Target, a CRP-like cAMP-binding protein from Actinopolymorpha: MDSKEMAEFAGHPILNGLRDDLLASLAAHARTIRFPAETRIFDEGQVADRFWLVCDGQVALDLHVPGRGMLLVDTVSPGAVLGWSWLFPPYRWRFGATAAAPTRAMEIAAGPVRELAENDAEFGRATYQRLSEVAVGRLQATRLRLLDVDVEAAERPSSA

Starting minibinder, 64 residues: MRKLTPEQIARYIEVDRRYYRKKYGSDEVFEEFIANPANLAFWIRKIAKYGVSDEELERLLKKY

In silico complex, binder last:
């Protein structure tokens, strides 16, 4: 990873504020990747062996429903994490993902990160705390969206 | 959201087992996925909320 890539990596919102030694450990297993628009990044059920820090573009998340195809669930924007199922057994994607626009991301190998976290307590503590903060932030944003839907439904006049 | 009977759940499982077998060449992918209790609960909620009619489900079973 060259110095320009490293500066972008260290500056990513998910990684901002982590110690330099932790950043170096993550960077050793990371690379820049680009997805053209409409590229299928992963399918529900595939092995979750990596994850991404989205730098530019947008990723659409979908669900497979028998007989209905793929239903749009959410989108992942610059500054966010794409892929969470690598953290928990059976390490298989719960959603599918497609680049909704030309997308640039930092791809990180999940196996090495899990191994580092298991063998280095401070790495594990700091990394999982940061990922937990990000996951909780996403949960709260989802809760606010659900509240907006409930308020809009309660304010809508009845129709026959 | 509708409540699924055990029979409806079994039919959806068979449809998705066949879908994953066709896609990945093995039942292992789907079976490992639903063996996790959290994944199974999520999958059941997905089917209960977004699933198709019983008639369409039977058509899918014949297709695979």
């Amino acid at each position: 990873m060259d110095s320009k890539e490293m500066a972008e990596f260290a500056g990513h919102p998910i990684l901002n504020g982590l110690r330099d030694d932790l950043l170096a450990s993550l960077a050793a297993h990371a690379r820049t990747i680009r997805f053209p628009a409409e590229t299928r990044i992963f399918d529900e059920g595939q092995v979750a062996d990596r994850f991404w820090l989205v730098c530019d573009g947008q990723v659409a998340l979908d669900l497979h429903v028998p007989g209905r195809g793929m239903l749009l669930v959410d989108t992942v924007s610059p500054g966010a994490v794409l892929g969470w199922s690598w953290l928990f057994p059976p390490y298989r994607w719960r959603f599918g993902a497609t680049a909704a626009a030309p997308t640039r991301a930092m791809e990180i190998a999940a196996g090495p990160v899990r191994e580092l976290a298991e063998n280095d307590a401070e790495f594990g503590r700091a990394t999982y705390q940061r990922l937990s903060e990000v996951a909780v932030g996403r949960l709260q944003a989802t809760r606010l969206r659900l509240l907006d839907v409930d308020v809009e439904a309660a304010e809508r006049p009845s129709s026959a | 959201m509708r409540k699924l009977t055990p029979e409806q759940i079994a039919r959806y499982i068979e449809v998705d087992r066949r879908y994953y077998r066709k896609k990945y060449g093995s039942d292992e992918v789907f079976e490992e996925f639903i063996a996790n209790p959290a994944n199974l609960a999520f999958w059941i909620r997905k089917i209960a909320k977004y699933g198709v009619s019983d008639e369409e489900l039977e058509r899918l079973l014949k297709k695979y």

The site on the target comprised a strand-and-loop stretch from Leu63 to Leu71, a polar loop including Asp43, Glu44 and Gly45, and another loop bearing Pro90, Arg92, Arg94 and Phe95. Every structure and binding effect described here was computed, not measured. Each design was made from, and compared with, the best so far, called the reference.

## Design 1: F33Y

Phe33, in the binder's second helix, rested against the target's Arg94. Taken alone, F33Y was predicted to tighten binding, and it became the reference. Tyr33 kept that contact, hydrogen-bonded to the target's Glu44 and packed against Glu44, Gly45 and Arg92. The added hydroxyl probably suited these polar surroundings while preserving the ring.

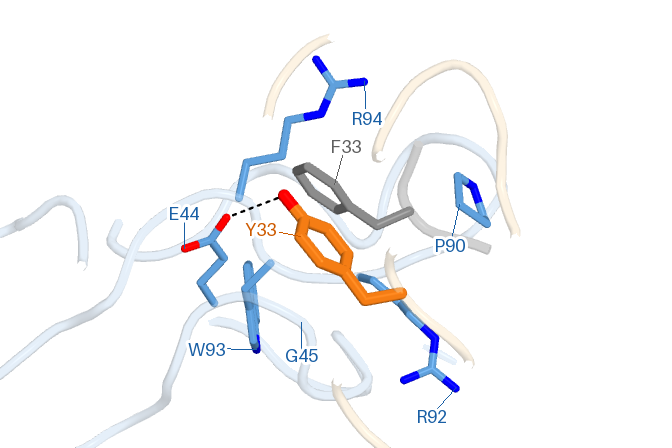
F33Y near target Glu44, Gly45, Arg92 and Arg94, with the old side chain gray, the new one orange and target residues blue. Dashes in these pictures mark polar contacts in a single prediction; the description keeps to bonds found in a majority of the models.

## Design 2: Y33K and F42R

The binder's Tyr33 held the target's Glu44, while Phe42, in helix 3, lay against target Leu63, Arg94 and Phe95. Following both replacements, predicted binding was far weaker. No reliable pose emerged. Trading aromatic rings for positive charges near the target's arginines could explain this, though neither replacement could be singled out.

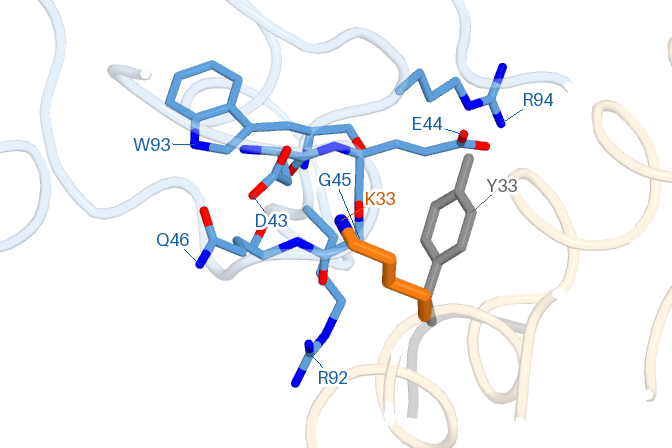
Y33K overlaid on the reference pose, near target Glu44, Arg92 and Arg94.

## Design 3: Y12L

Tyr12, in the binder's first helix, only grazed the target's Pro66. The Y12L variant was expected to bind more weakly than the reference. Leu12 found no stable contact, and binder Tyr24 lost its hydrogen bond to target Asp43. The tyrosine may have mattered indirectly, by supporting the binder's fold.

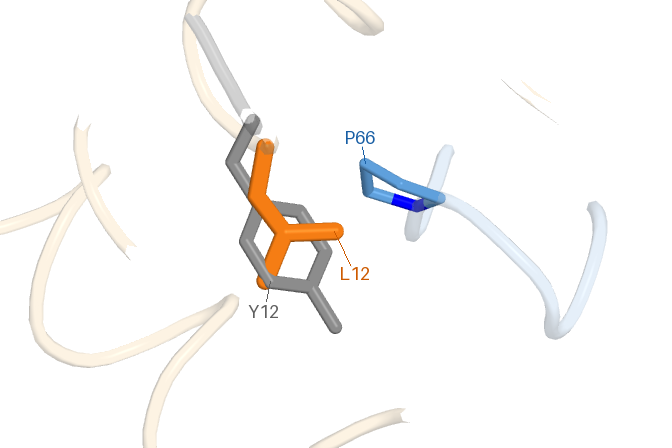
Y12L near target Pro66, with the old binder overlaid on the new pose.

## Design 4: D16E and V52D

The binder's Asp16, in helix 1, hydrogen-bonded to target His64 and touched Pro66, while its loop residue Val52 met target Gly67 and Arg68. Computed affinity fell sharply with this pair. The complex could not be modelled with confidence. The longer acid may have fitted poorly, or a charge replacing valine may have unsettled the loop.

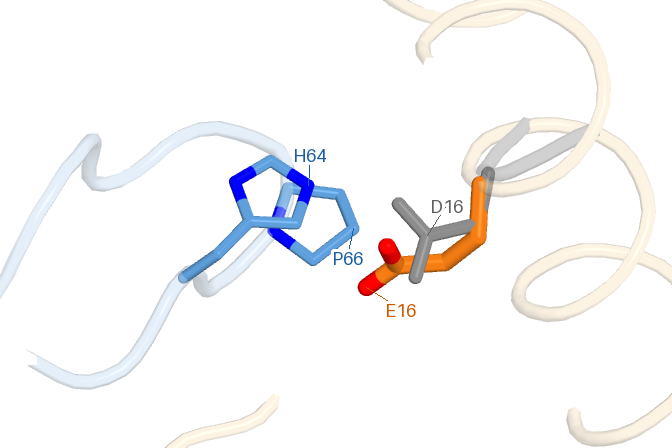
D16E overlaid on the reference pose, beside target His64 and Pro66.

## Design 5: F42Y and K46I

Near Phe42 in binder helix 3, Lys46 formed a salt bridge with target Glu44, hydrogen-bonded to the His64 backbone and lay along Leu63 to Val65. The predicted call for this pair was reduced binding. The pose shifted, leaving Tyr42 against target Phe95 and Ile46 scarcely reaching Val65. Isoleucine cannot supply lysine's polar bonds, a plausible cost, although either replacement could have contributed.

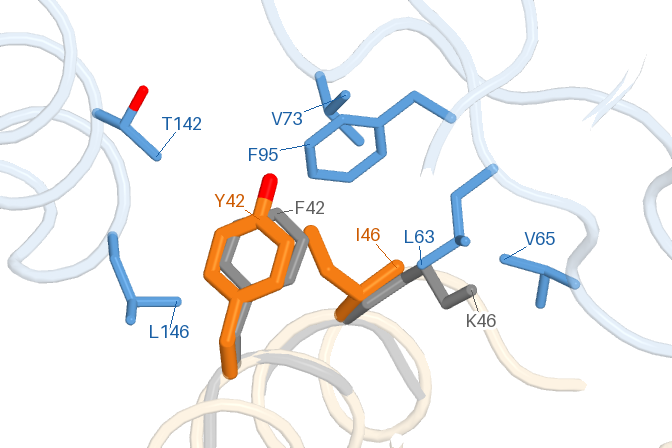
F42Y and K46I near target Leu63, Val65 and Phe95, with the old binder overlaid on the new pose.

## Design 6: Y20R

Tyr20, in binder helix 1, hydrogen-bonded to the backbone of target Glu44. On its own, Y20R was predicted to strengthen binding, and it was carried forward with F33Y. Arg20 kept the backbone bond and added a salt bridge to the same glutamate. That pairing apparently outweighed the loss of the links from binder Asp16 to target His64 and binder Lys23 to target Asp43.

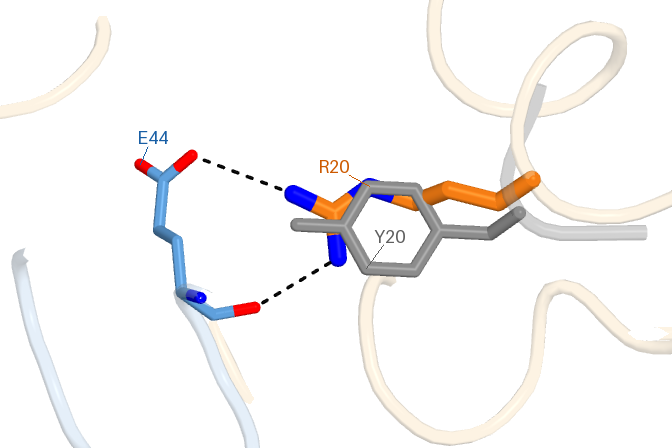
Y20R beside target Glu44.

## Design 7: Y12W and I47L

The binder's Tyr12 now packed against target Pro66 and hydrogen-bonded to its backbone, while Ile47, in helix 3, brushed Val65 and Pro66. After these replacements, the binder was expected to bind far less tightly. It had no dependable pose. Tryptophan's bulk or leucine's different branching may have disturbed the packing beside this target loop.

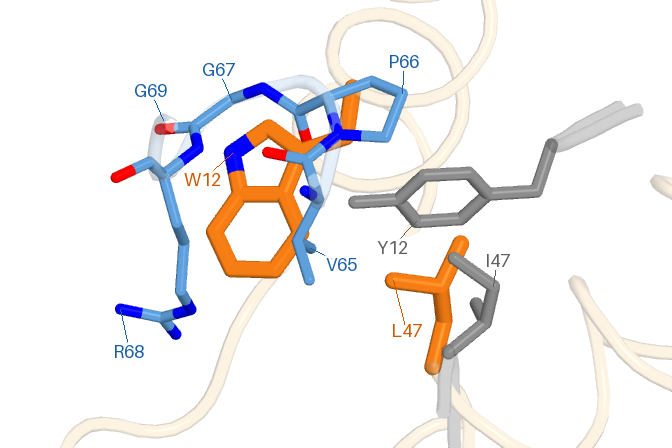
Y12W and I47L overlaid on the reference pose, near target Val65, Pro66 and Gly67.

## Design 8: W43V

Trp43, in binder helix 3, made only glancing contact with target Glu44. The W43V variant showed much weaker predicted binding than the reference. Val43 also grazed Glu44, so the contacts did not explain the drop. The large ring may have been needed to brace the binder's helices.

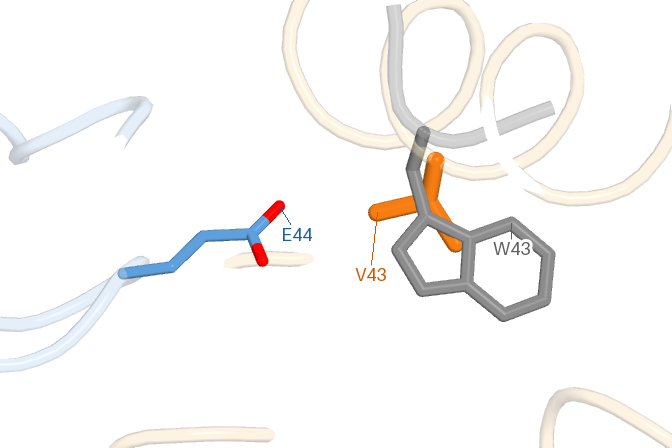
W43V near target Glu44.

## Design 9: E32D and F42Y

Glu32, in binder helix 2, packed and formed a salt bridge with target Arg92, while Phe42 covered target Leu63, Arg94 and Phe95. Modelled affinity decreased with the two replacements. Asp32 kept the bridge without the packing. Tyr42 hydrogen-bonded to the Arg94 backbone but left Leu63 and Phe95. The new bond probably did not repay the packing lost at these positions.

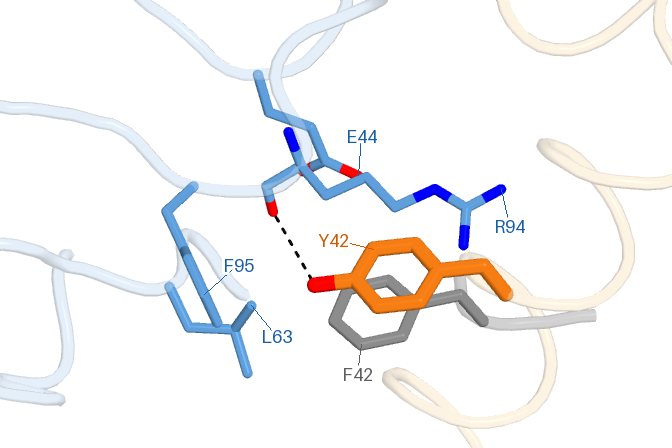
F42Y among target Glu44, Leu63, Arg94 and Phe95.

## Design 10: F42N

Here only the binder's Phe42 changed, at its seat against target Leu63, Arg94 and Phe95. The prediction was a large loss of binding. Asn42 made no lasting contact, the pose moved, and binder Arg20 lost its bond to the target's Glu44 backbone. A small polar amide presumably could not cover this largely hydrophobic patch.

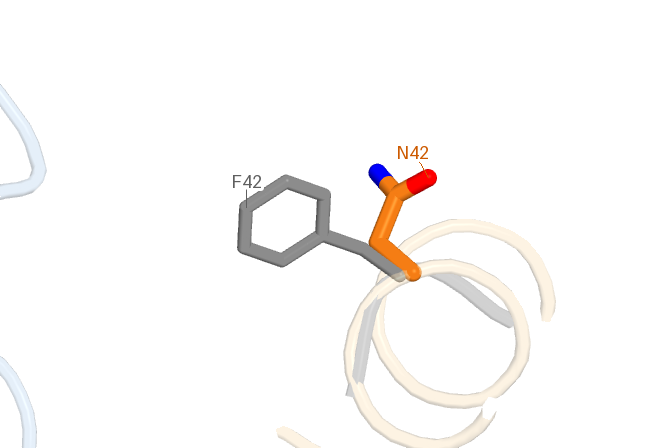
F42N, with the old binder overlaid on the new pose and no target residue near enough to draw.

## Design 11: L60N

Leu60, in binder helix 4, lay against target Gly67. By itself, L60N was predicted to bind about as tightly as the reference, and it was not retained. Asn60 still touched Gly67, while target Pro66 exchanged binder Tyr12 for Trp43 and Ile47 as partners. This position seemed not to require a hydrophobic side chain.

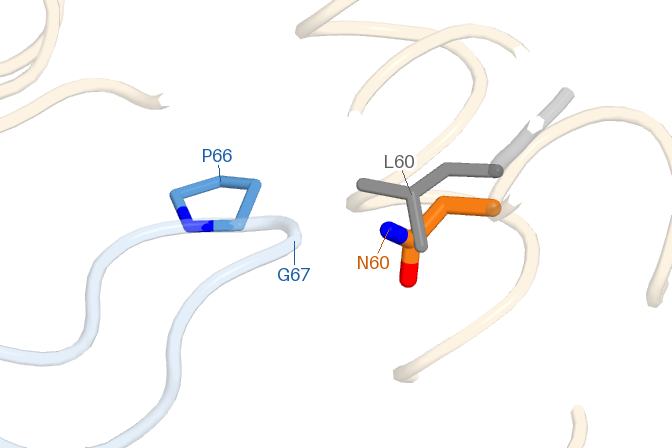
L60N near target Pro66 and Gly67.

## Design 12: N36D and L60A

Asn36, in the loop before binder helix 3, touched target Pro90, and Leu60 touched target Gly67. Following both replacements, the binder was expected to bind more tightly, and it became the reference. Asp36 stayed against Pro90 and Ala60 hardly reached Gly67, so no new contact explained the gain. Negative charge might have suited the target's arginine-bearing loop, but neither replacement was tested alone.

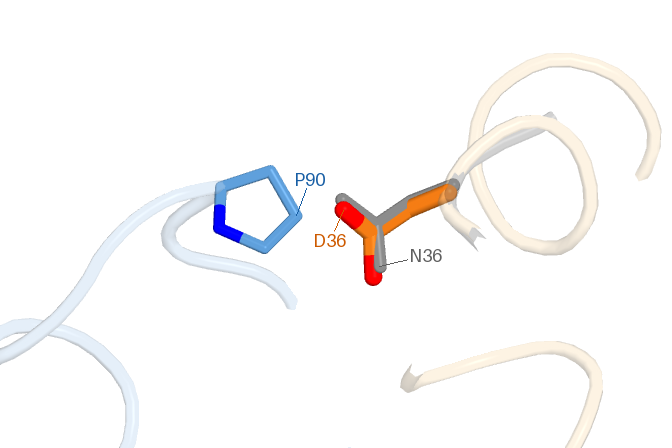
N36D beside target Pro90.

## Design 13: Y12L

In the new reference, binder Tyr12 again only skimmed target Pro66. This time Y12L gave far weaker predicted binding. Leu12 skimmed Pro66 too, but binder Lys46 lost its packing against target His64 and Val65. As in design 3, the tyrosine seemed to support the interface indirectly.

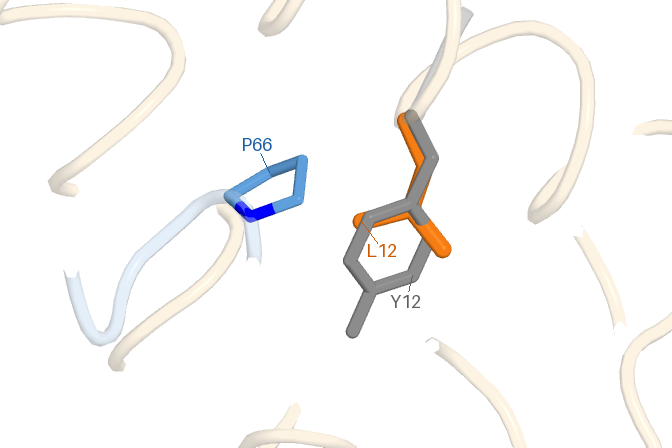
Y12L near target Pro66.

## Design 14: R20N and W43Y

The binder's Arg20 gripped target Glu44, and Trp43 now leaned on target Pro66. Computed affinity declined with this pair. Asn20 had no stable partner, Tyr43 scarcely met Pro66, and binder Tyr33 lost its bond to Glu44. A loosened hold on the glutamate was a likely cause, though the smaller ring at 43 may have shared the cost.

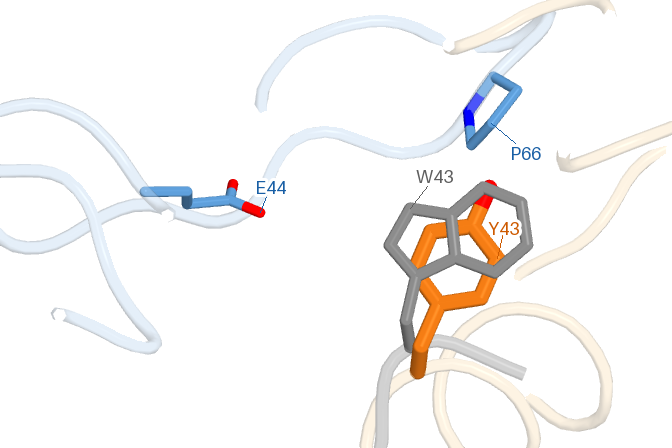
W43Y near target Glu44 and Pro66.

## Design 15: F42I

The binder's Phe42 still spanned target Leu63, Arg94 and Phe95. The predicted call for F42I was reduced binding. Of those partners, Ile42 kept only Arg94, and the backbone of binder Ala38 lost its hydrogen bond to that arginine. Hydrophobicity alone seemed insufficient without the reach and flat face of the ring.

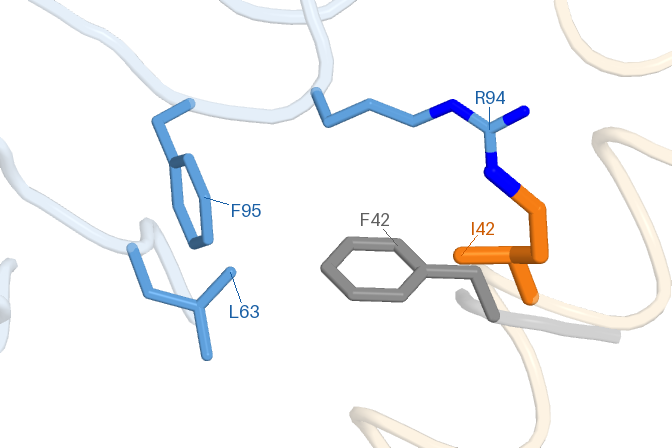
F42I near target Leu63, Arg94 and Phe95.

## Design 16: Y33M and F42R

Binder Tyr33 bonded to target Glu44 and packed against Gly45 and Arg92, while Phe42 occupied its usual patch. Together, the replacements were predicted to weaken binding greatly. Met33 touched only Gly45, and Arg42 placed its positive charge beside target Arg94. Repulsion and the missing hydroxyl bond could both have played a part.

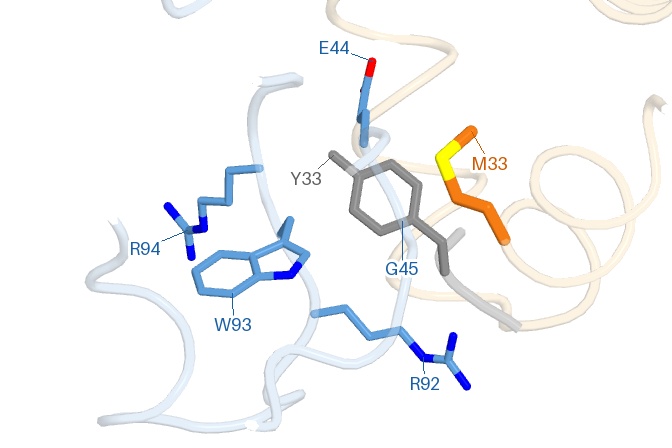
Y33M near target Glu44, Gly45, Arg92 and Arg94.

## Design 17: R20H

The binder's Arg20 engaged both the backbone and the carboxylate of target Glu44. Following R20H, the binder was expected to bind less tightly. His20 made no persistent contact, and binder Tyr33 again let go of Glu44. Like asparagine, histidine was probably too short, and it is usually uncharged.

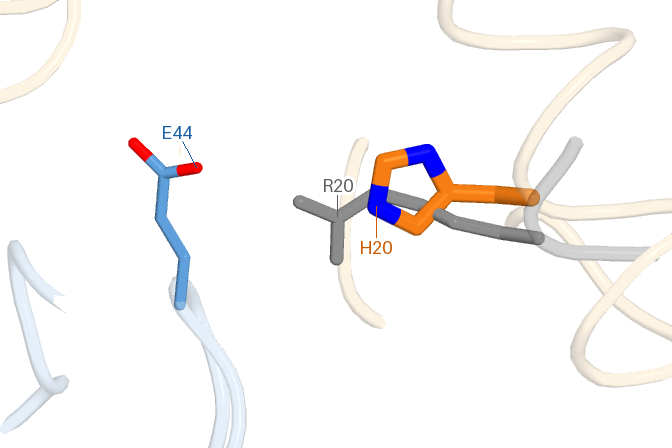
R20H near target Glu44.

## Design 18: V29A and F42V

Val29, in binder helix 2, sat against target Gly45 and Gln46, and Phe42 against target Leu63, Arg94 and Phe95. This variant showed far weaker modelled binding. Ala29 barely reached the target, and Val42 had no consistent contact. Shrinking both side chains likely left gaps, in unknown shares.

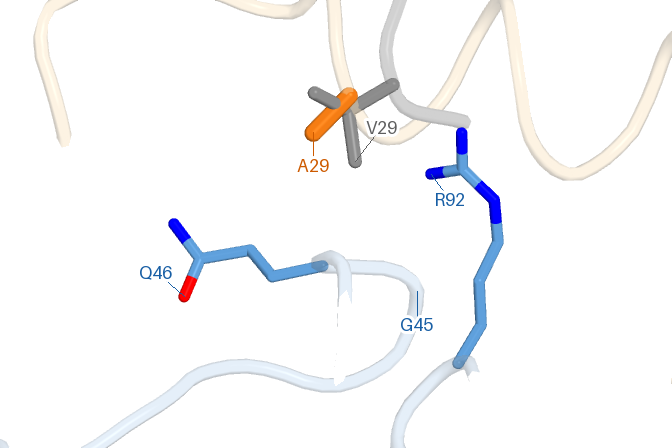
V29A near target Gly45, Gln46 and Arg92.

## Design 19: V52L

The binder's loop residue Val52 rested on target Arg68. Predicted affinity decreased following V52L. Leu52 added contact with target Gly67, but binder Lys46 and Tyr50 lost their packing against target Val65. The longer side chain may have nudged helix 3 away from that strand.

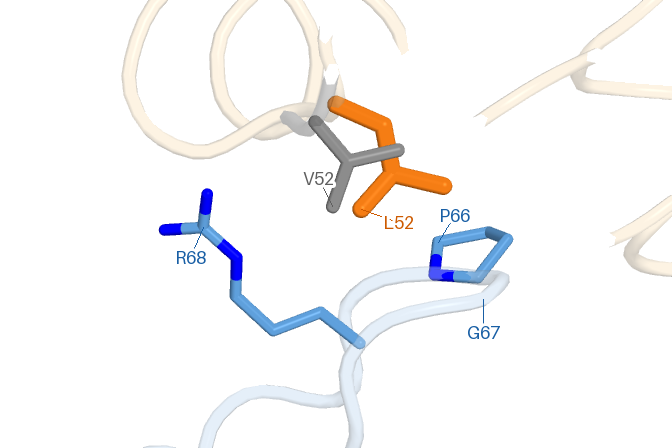
V52L near target Pro66, Gly67 and Arg68.

## The resulting binder

The best overall was design 12, carrying Y20R, F33Y, N36D and L60A. It had a confidently modelled interface and was predicted to bind far more tightly than the starting minibinder.

Its sequence: MRKLTPEQIARYIEVDRRYRRKKYGSDEVFEEYIADPANLAFWIRKIAKYGVSDEELERALKKY

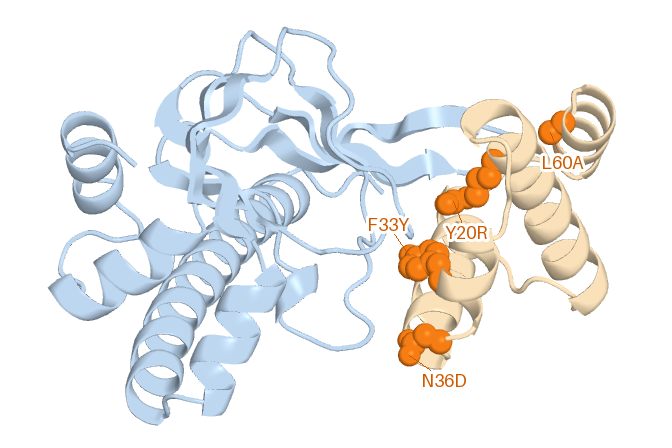
The final complex, with the target pale blue, the binder pale orange and side chains differing from the start as orange spheres.

## What the target wanted

The predictions favored surrounding target Glu44 with a long positive side chain at binder position 20 and a hydroxyl-bearing ring at 33. They favored phenylalanine at 42, against target Leu63, Arg94 and Phe95: isoleucine and asparagine fared worse, as did every paired replacement there.

The binder's Lys46 also bridged to target Glu44, Glu32 paired with target Arg92, and Tyr50 covered target Leu63, Val65 and Leu71, although none of these was tested alone. Binder position 60 tolerated smaller residues, and aspartate at 36 was favored in combination with alanine at 60.

The predictions argued against short side chains at binder position 20, extra length at 52 and, less certainly, positive charge facing the target's arginines. They also favored keeping the binder's Tyr12 and Trp43, whose light contact with the target understated their apparent importance.